The binder covers a largely nonpolar patch on a bacterial DUF4242 domain-containing protein, formed by loops and the side of a helix and edged by charged and polar residues.

Target sequence: MPKYLIEREIPGAGKLTAEELRGISQQSCSVLNRLGPGIQWIQSYVTGDKVYCVYIAPNEALIRQHAEEGGFPANRISEVTAVIDPATAG

Starting minibinder, 79 residues: MRVELFKRGNIIEAEIYREGKVYIATGVERMENGKPALRRVRVRKVGSSYVSEEEERLAKSFIAFIYILYRMRVAAANQ

The patch centers on target I10, I24, F72 and P73, with E9, P11, L16, E20 and N75 around them. The binder lays a helix across it and also reaches it with its N-terminus and second strand. All structures and binding changes described here are computational predictions, not experimental observations. Each mutant carries one swap in the binder and is compared with the baseline, the best design up to that point.

## Mutant 1: position 65

Swapping F to N at position 65 greatly reduces predicted binding. In the starting design, this helix residue rests its ring against target I10, I24, F72 and P73. With N, the model cannot place the binder reliably, probably because a small polar amide cannot cover so broad a nonpolar surface.

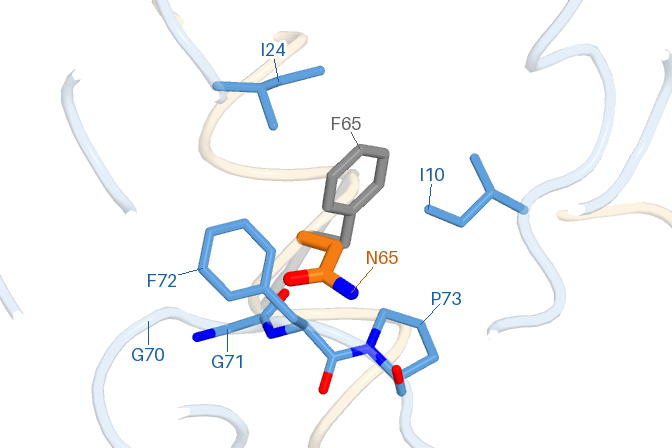
F to N at position 65, laid onto the earlier design's pose, with the old side chain in gray, the new one in orange and target residues including I10, I24, F72 and P73 in blue. Throughout, dashed lines are the polar contacts of just the one model drawn; the text follows the consensus of the predictions, so the two can differ.

## Mutant 2: position 68

With I to N at position 68, the mutant outperforms the starting design in silico and becomes the baseline. I68 leans on target Q27, whereas N68 only grazes target G70. Nearby, binder L69 gains contact with target E20, and binder M72 with target I24. Removing the branched side chain may let this stretch of helix settle more favorably.

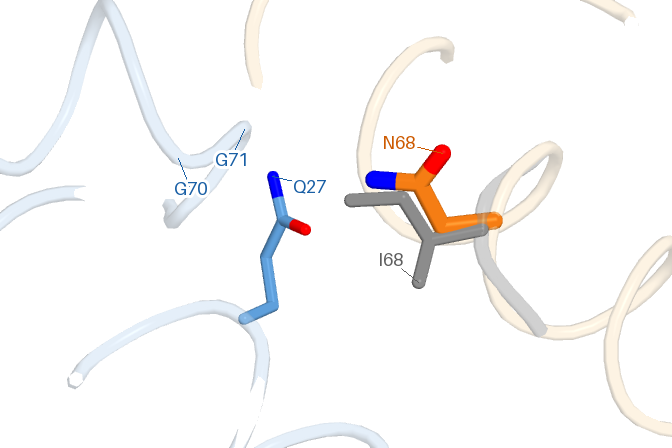
I to N at position 68, with target Q27, G70 and G71.

## Mutant 3: position 61

The calculation strongly disfavors S to R at position 61. The small S61 sits directly against target P73, and the R mutant has no dependable bound arrangement. There is probably too little room here for a long, charged side chain.

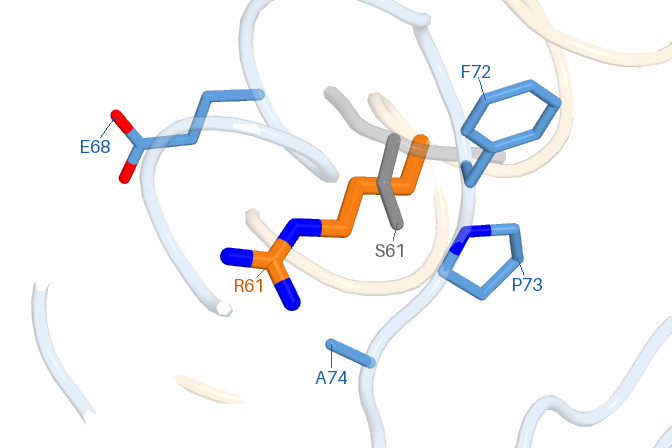
S to R at position 61, near target E68, F72, P73 and A74.

## Mutant 4: position 18

Predicted binding is essentially unchanged by R to M at position 18, so the baseline keeps R. This strand residue trades a salt bridge with target E9 for a glancing contact with target N75. Binder L58 and R73 gain packing against target P73 and E20, respectively, while binder A64 leaves target G71. The salt bridge seems either dispensable or offset by these shifts.

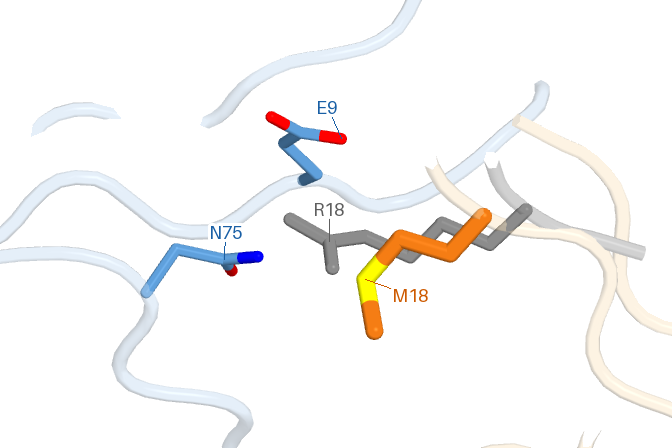
R to M at position 18, with target E9 and N75.

## Mutant 5: position 65

F to H at position 65 makes the modelled interaction much weaker. H65 still meets target I10 and has a backbone hydrogen bond to target G71, but it loses the contacts F makes with target I24, F72 and P73. Together with the N mutant, this suggests that the site needs a large nonpolar surface, which the smaller, more polar ring of H cannot supply.

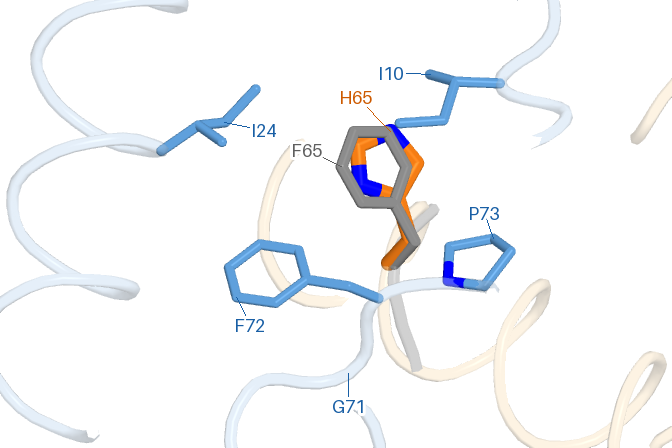
F to H at position 65, among target I10, I24, G71, F72 and P73.

## Mutant 6: position 61

The mutant with S to V at position 61 underperforms in silico by a wide margin. The baseline's contact with target P73 gives way to a complex that cannot be modelled with confidence. V is uncharged and only modestly larger than S, so even a little branched bulk may crowd this spot.

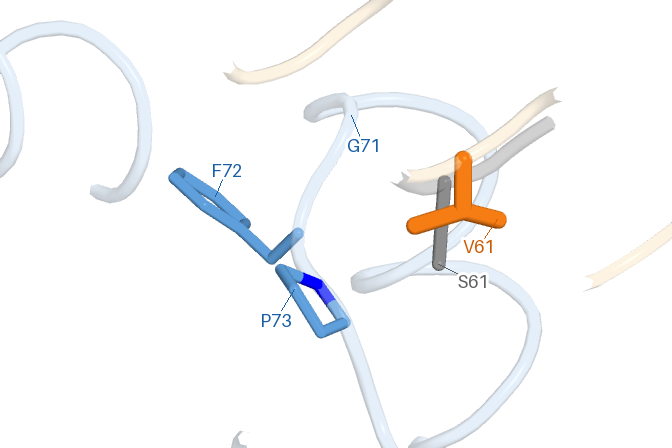
S to V at position 61, beside target G71, F72 and P73.

## Mutant 7: position 69

After L to Y at position 69, predicted binding is much weaker. L69 extends from the binder helix to lie against target L16 and E20, but with Y the binder's placement becomes uncertain. A long, rigid ring plausibly fails to fit a space that suits an aliphatic side chain.

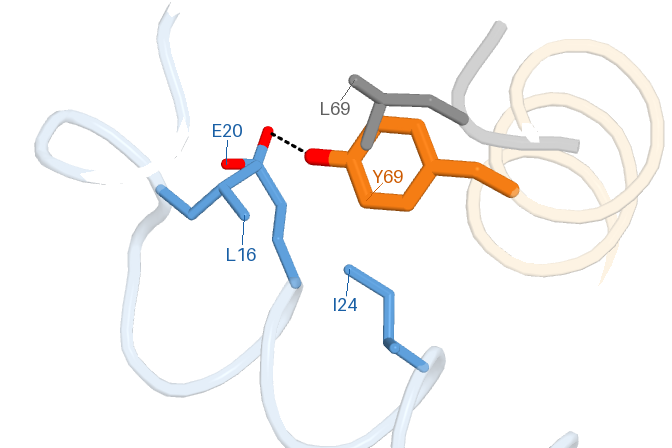
L to Y at position 69, with target L16, E20 and I24.

## Mutant 8: position 1

M to I at position 1 is disfavored by the calculation. At the binder's N-terminus, both side chains rest on target E9 and P11, so the contacts do not explain the difference. Branching next to the backbone may make I less adaptable than the flexible M.

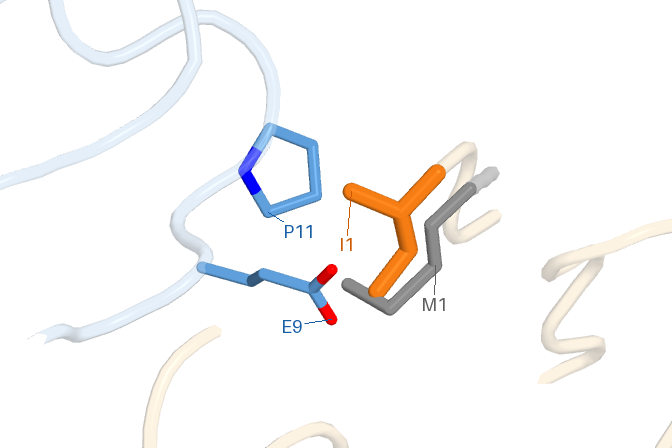
M to I at position 1, with target E9 and P11.

## Mutant 9: position 61

Predicted binding is sharply reduced by S to K at position 61. Where S tucks against target P73, K leaves the model without a credible docking arrangement. K is flexible but long, and its result agrees with those for R and V in pointing to a shortage of space.

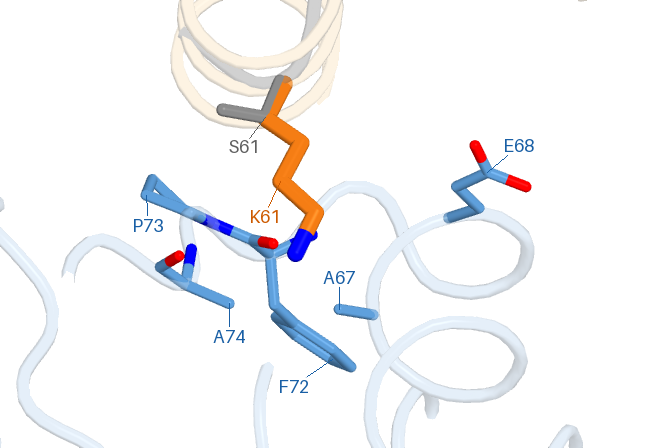
S to K at position 61, laid onto the earlier design's pose, near target A67, E68, F72, P73 and A74.

## Mutant 10: position 73

The modelled interaction gets far weaker with R to V at position 73. R73, late in the binder helix, forms a salt bridge with target E20. V has neither the charge nor the reach to replace it, and no reliable complex emerges. This charge pair may anchor one end of the helix.

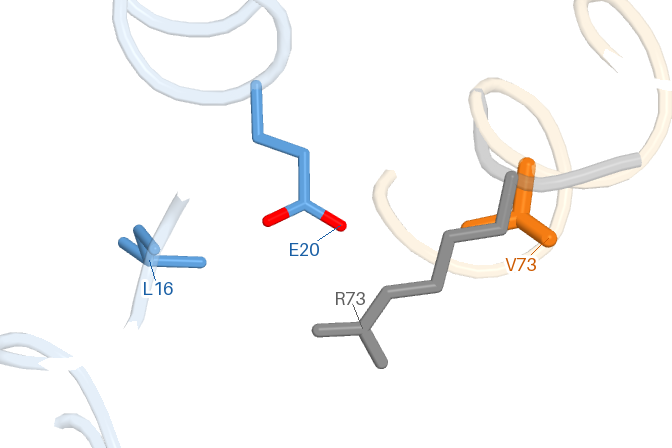
R to V at position 73, with target L16 and E20.

## Mutant 11: position 1

M to L at position 1 leaves predicted binding about the same, and M stays in the baseline. L preserves the contacts with target E9 and P11. Since L is tolerated and its isomer I is disfavored, side-chain shape appears to matter as well as nonpolar character.

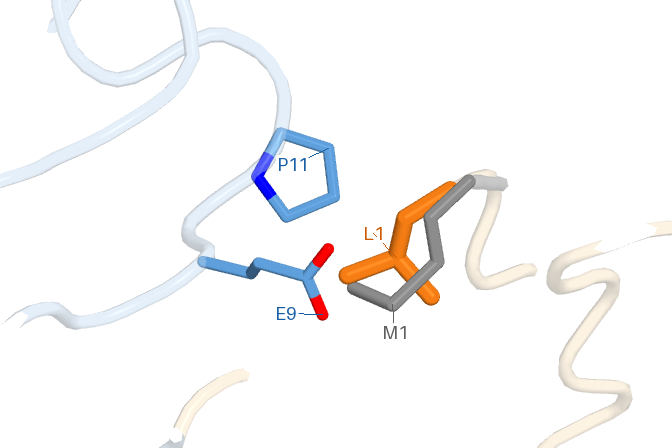
M to L at position 1, beside target E9 and P11.

## Mutant 12: position 1

With M to Q at position 1, the design underperforms markedly in silico. Q loses the contact with target E9 and only brushes P11, while binder A64 comes away from target G71. Q is about as long as M, so its polar amide is the likely liability against the proline ring.

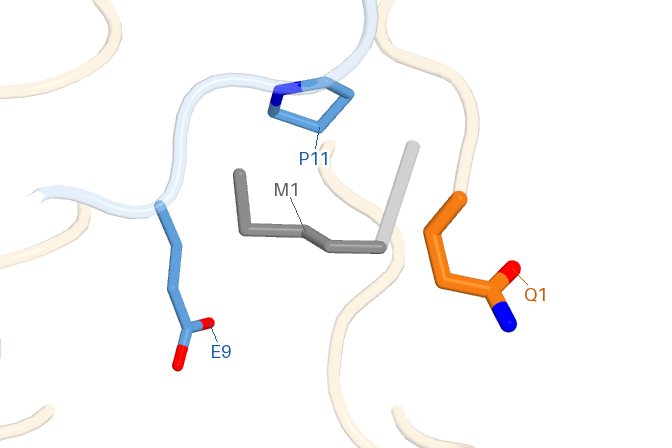
M to Q at position 1, near target E9 and P11.

## Mutant 13: position 66

I to Y at position 66 improves predicted binding, and the swap joins N68 in the baseline. I66 has no lasting contact with the target, whereas Y66 hydrogen bonds to the backbone of target P11. The longer side chain apparently spans the gap from the binder helix and brings a hydroxyl to the target loop.

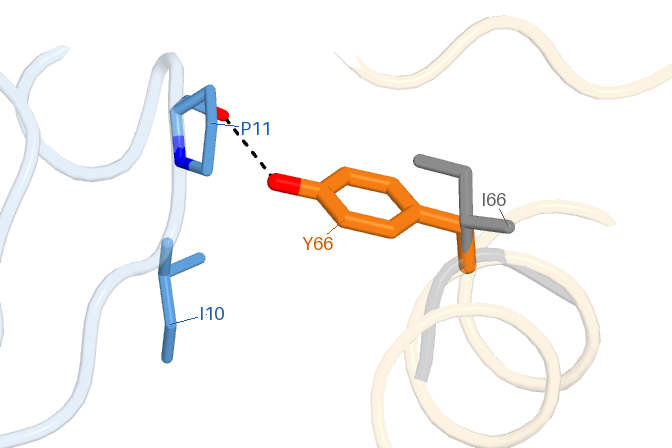
I to Y at position 66, with target I10 and P11.

## Mutant 14: position 40

For R to D at position 40, predicted binding is effectively unchanged, and the swap is not kept. Neither residue makes a persistent contact with the target from this binder loop, which probably explains why even a charge reversal matters so little.

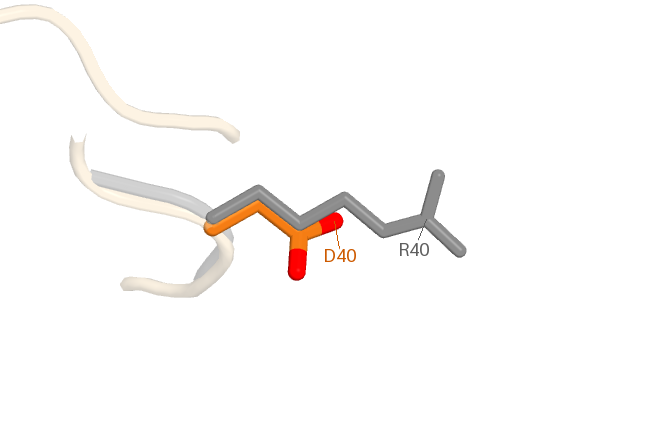
R to D at position 40, with no target residue close enough to be drawn.

## Mutant 15: position 61

S to V at position 61, now on the baseline containing Y66, is again strongly disfavored by the calculation. V61 touches target F72 as well as P73, but binder L58 loses its contact with target N75, and binder F65 loses its backbone hydrogen bond to target G71. The extra bulk seems to unseat the helix on both sides of the swap.

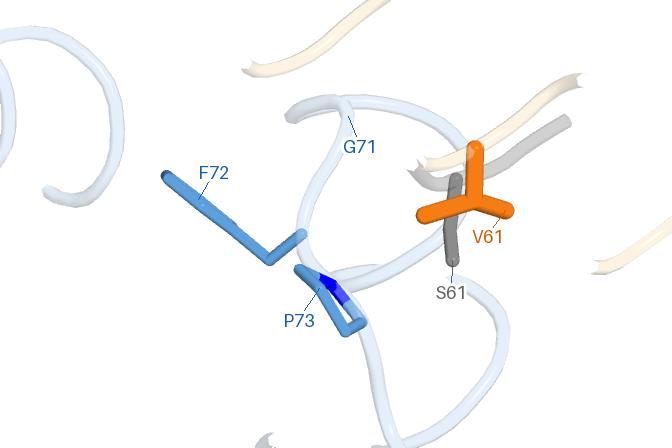
S to V at position 61, with target G71, F72 and P73.

## Mutant 16: position 58

Predicted binding is weaker with L to A at position 58. L58 lies against target N75, which the short A scarcely reaches. Binder Y66 gains packing with target P11 and binder N68 a hydrogen bond to the target G70 backbone, but binder E19 approaches the like-charged target E9. The lost packing and possible repulsion appear to outweigh the gains.

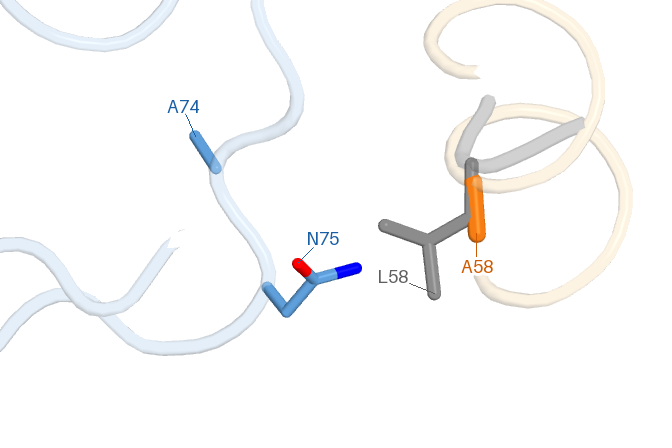
L to A at position 58, with target A74 and N75.

## Mutant 17: position 57

The mutant carrying R to E at position 57 underperforms in silico. R57 sits near the positive target R64, so reversing its charge could in principle help. However, E57 makes only fleeting contact with R64 and lacks the hydrogen bond from R57 to the target A74 backbone. The swap seemingly gives up an interaction without gaining a salt bridge.

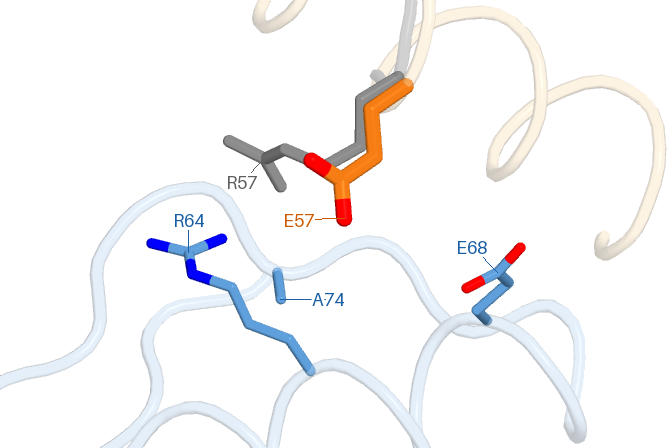
R to E at position 57, near target R64, E68 and A74.

## Mutant 18: position 62

With F to Y at position 62, the modelled interaction gets stronger, and the swap is kept. The ring retains its contacts with target E9 and P73, and Y62 adds hydrogen bonds to the target E9 backbone and to target N75. Binder F65 loses its contact with target F72 and its backbone bond to target G71, but the new hydroxyl appears to more than compensate.

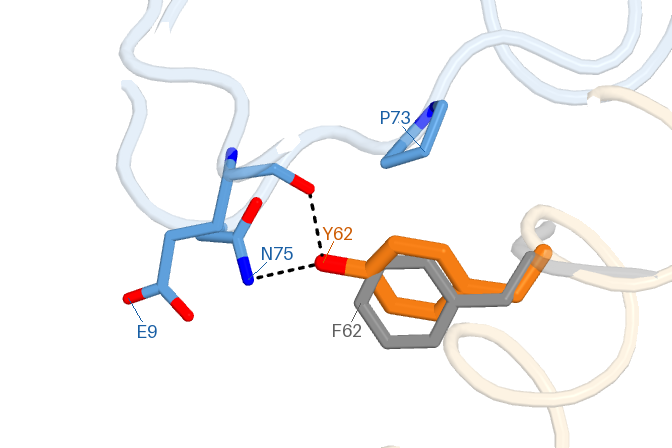
F to Y at position 62, with target E9, P73 and N75.

## The resulting design

The best design of the series combines I to N at position 68, I to Y at position 66 and F to Y at position 62. Its predicted binding is much stronger than that of the start, and its interface is modelled with confidence.

Final sequence: MRVELFKRGNIIEAEIYREGKVYIATGVERMENGKPALRRVRVRKVGSSYVSEEEERLAKSYIAFYYNLYRMRVAAANQ

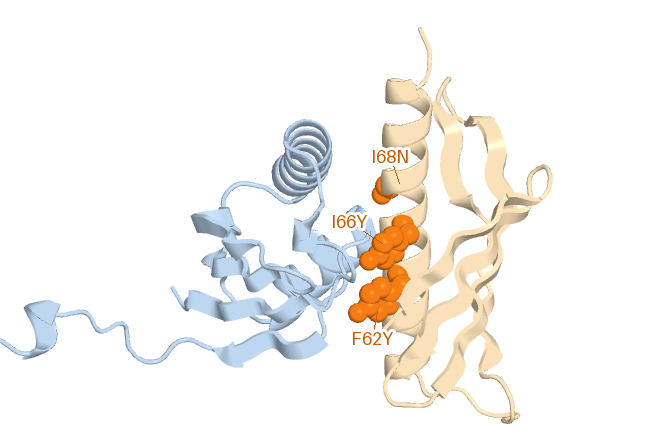
The whole final complex, with the target in pale blue, the binder in pale orange and the side chains that differ from the start as orange spheres.

## What the target asks of a binder

The predictions favor a close-fitting helix with a nonpolar center: F at position 65 against target I10, I24 and P73, L at 69 beside target L16, and a small S at 61 over target P73. Around this center, they favor Y at 62 and 66, whose hydroxyls can reach the target backbone, and R at 73 to pair with target E20. They also prefer M or L at position 1, L over A at 58, R over E at 57, and N over I at 68, although N68 has no steady target contact in the final complex. Binder positions 18 and 40 tolerate the swaps tried.

In these calculations, the changes most worth avoiding are added bulk at binder position 61, smaller polar residues at 65, a large ring at 69, a polar amide at 1, and loss of the long, positive side chain at 73.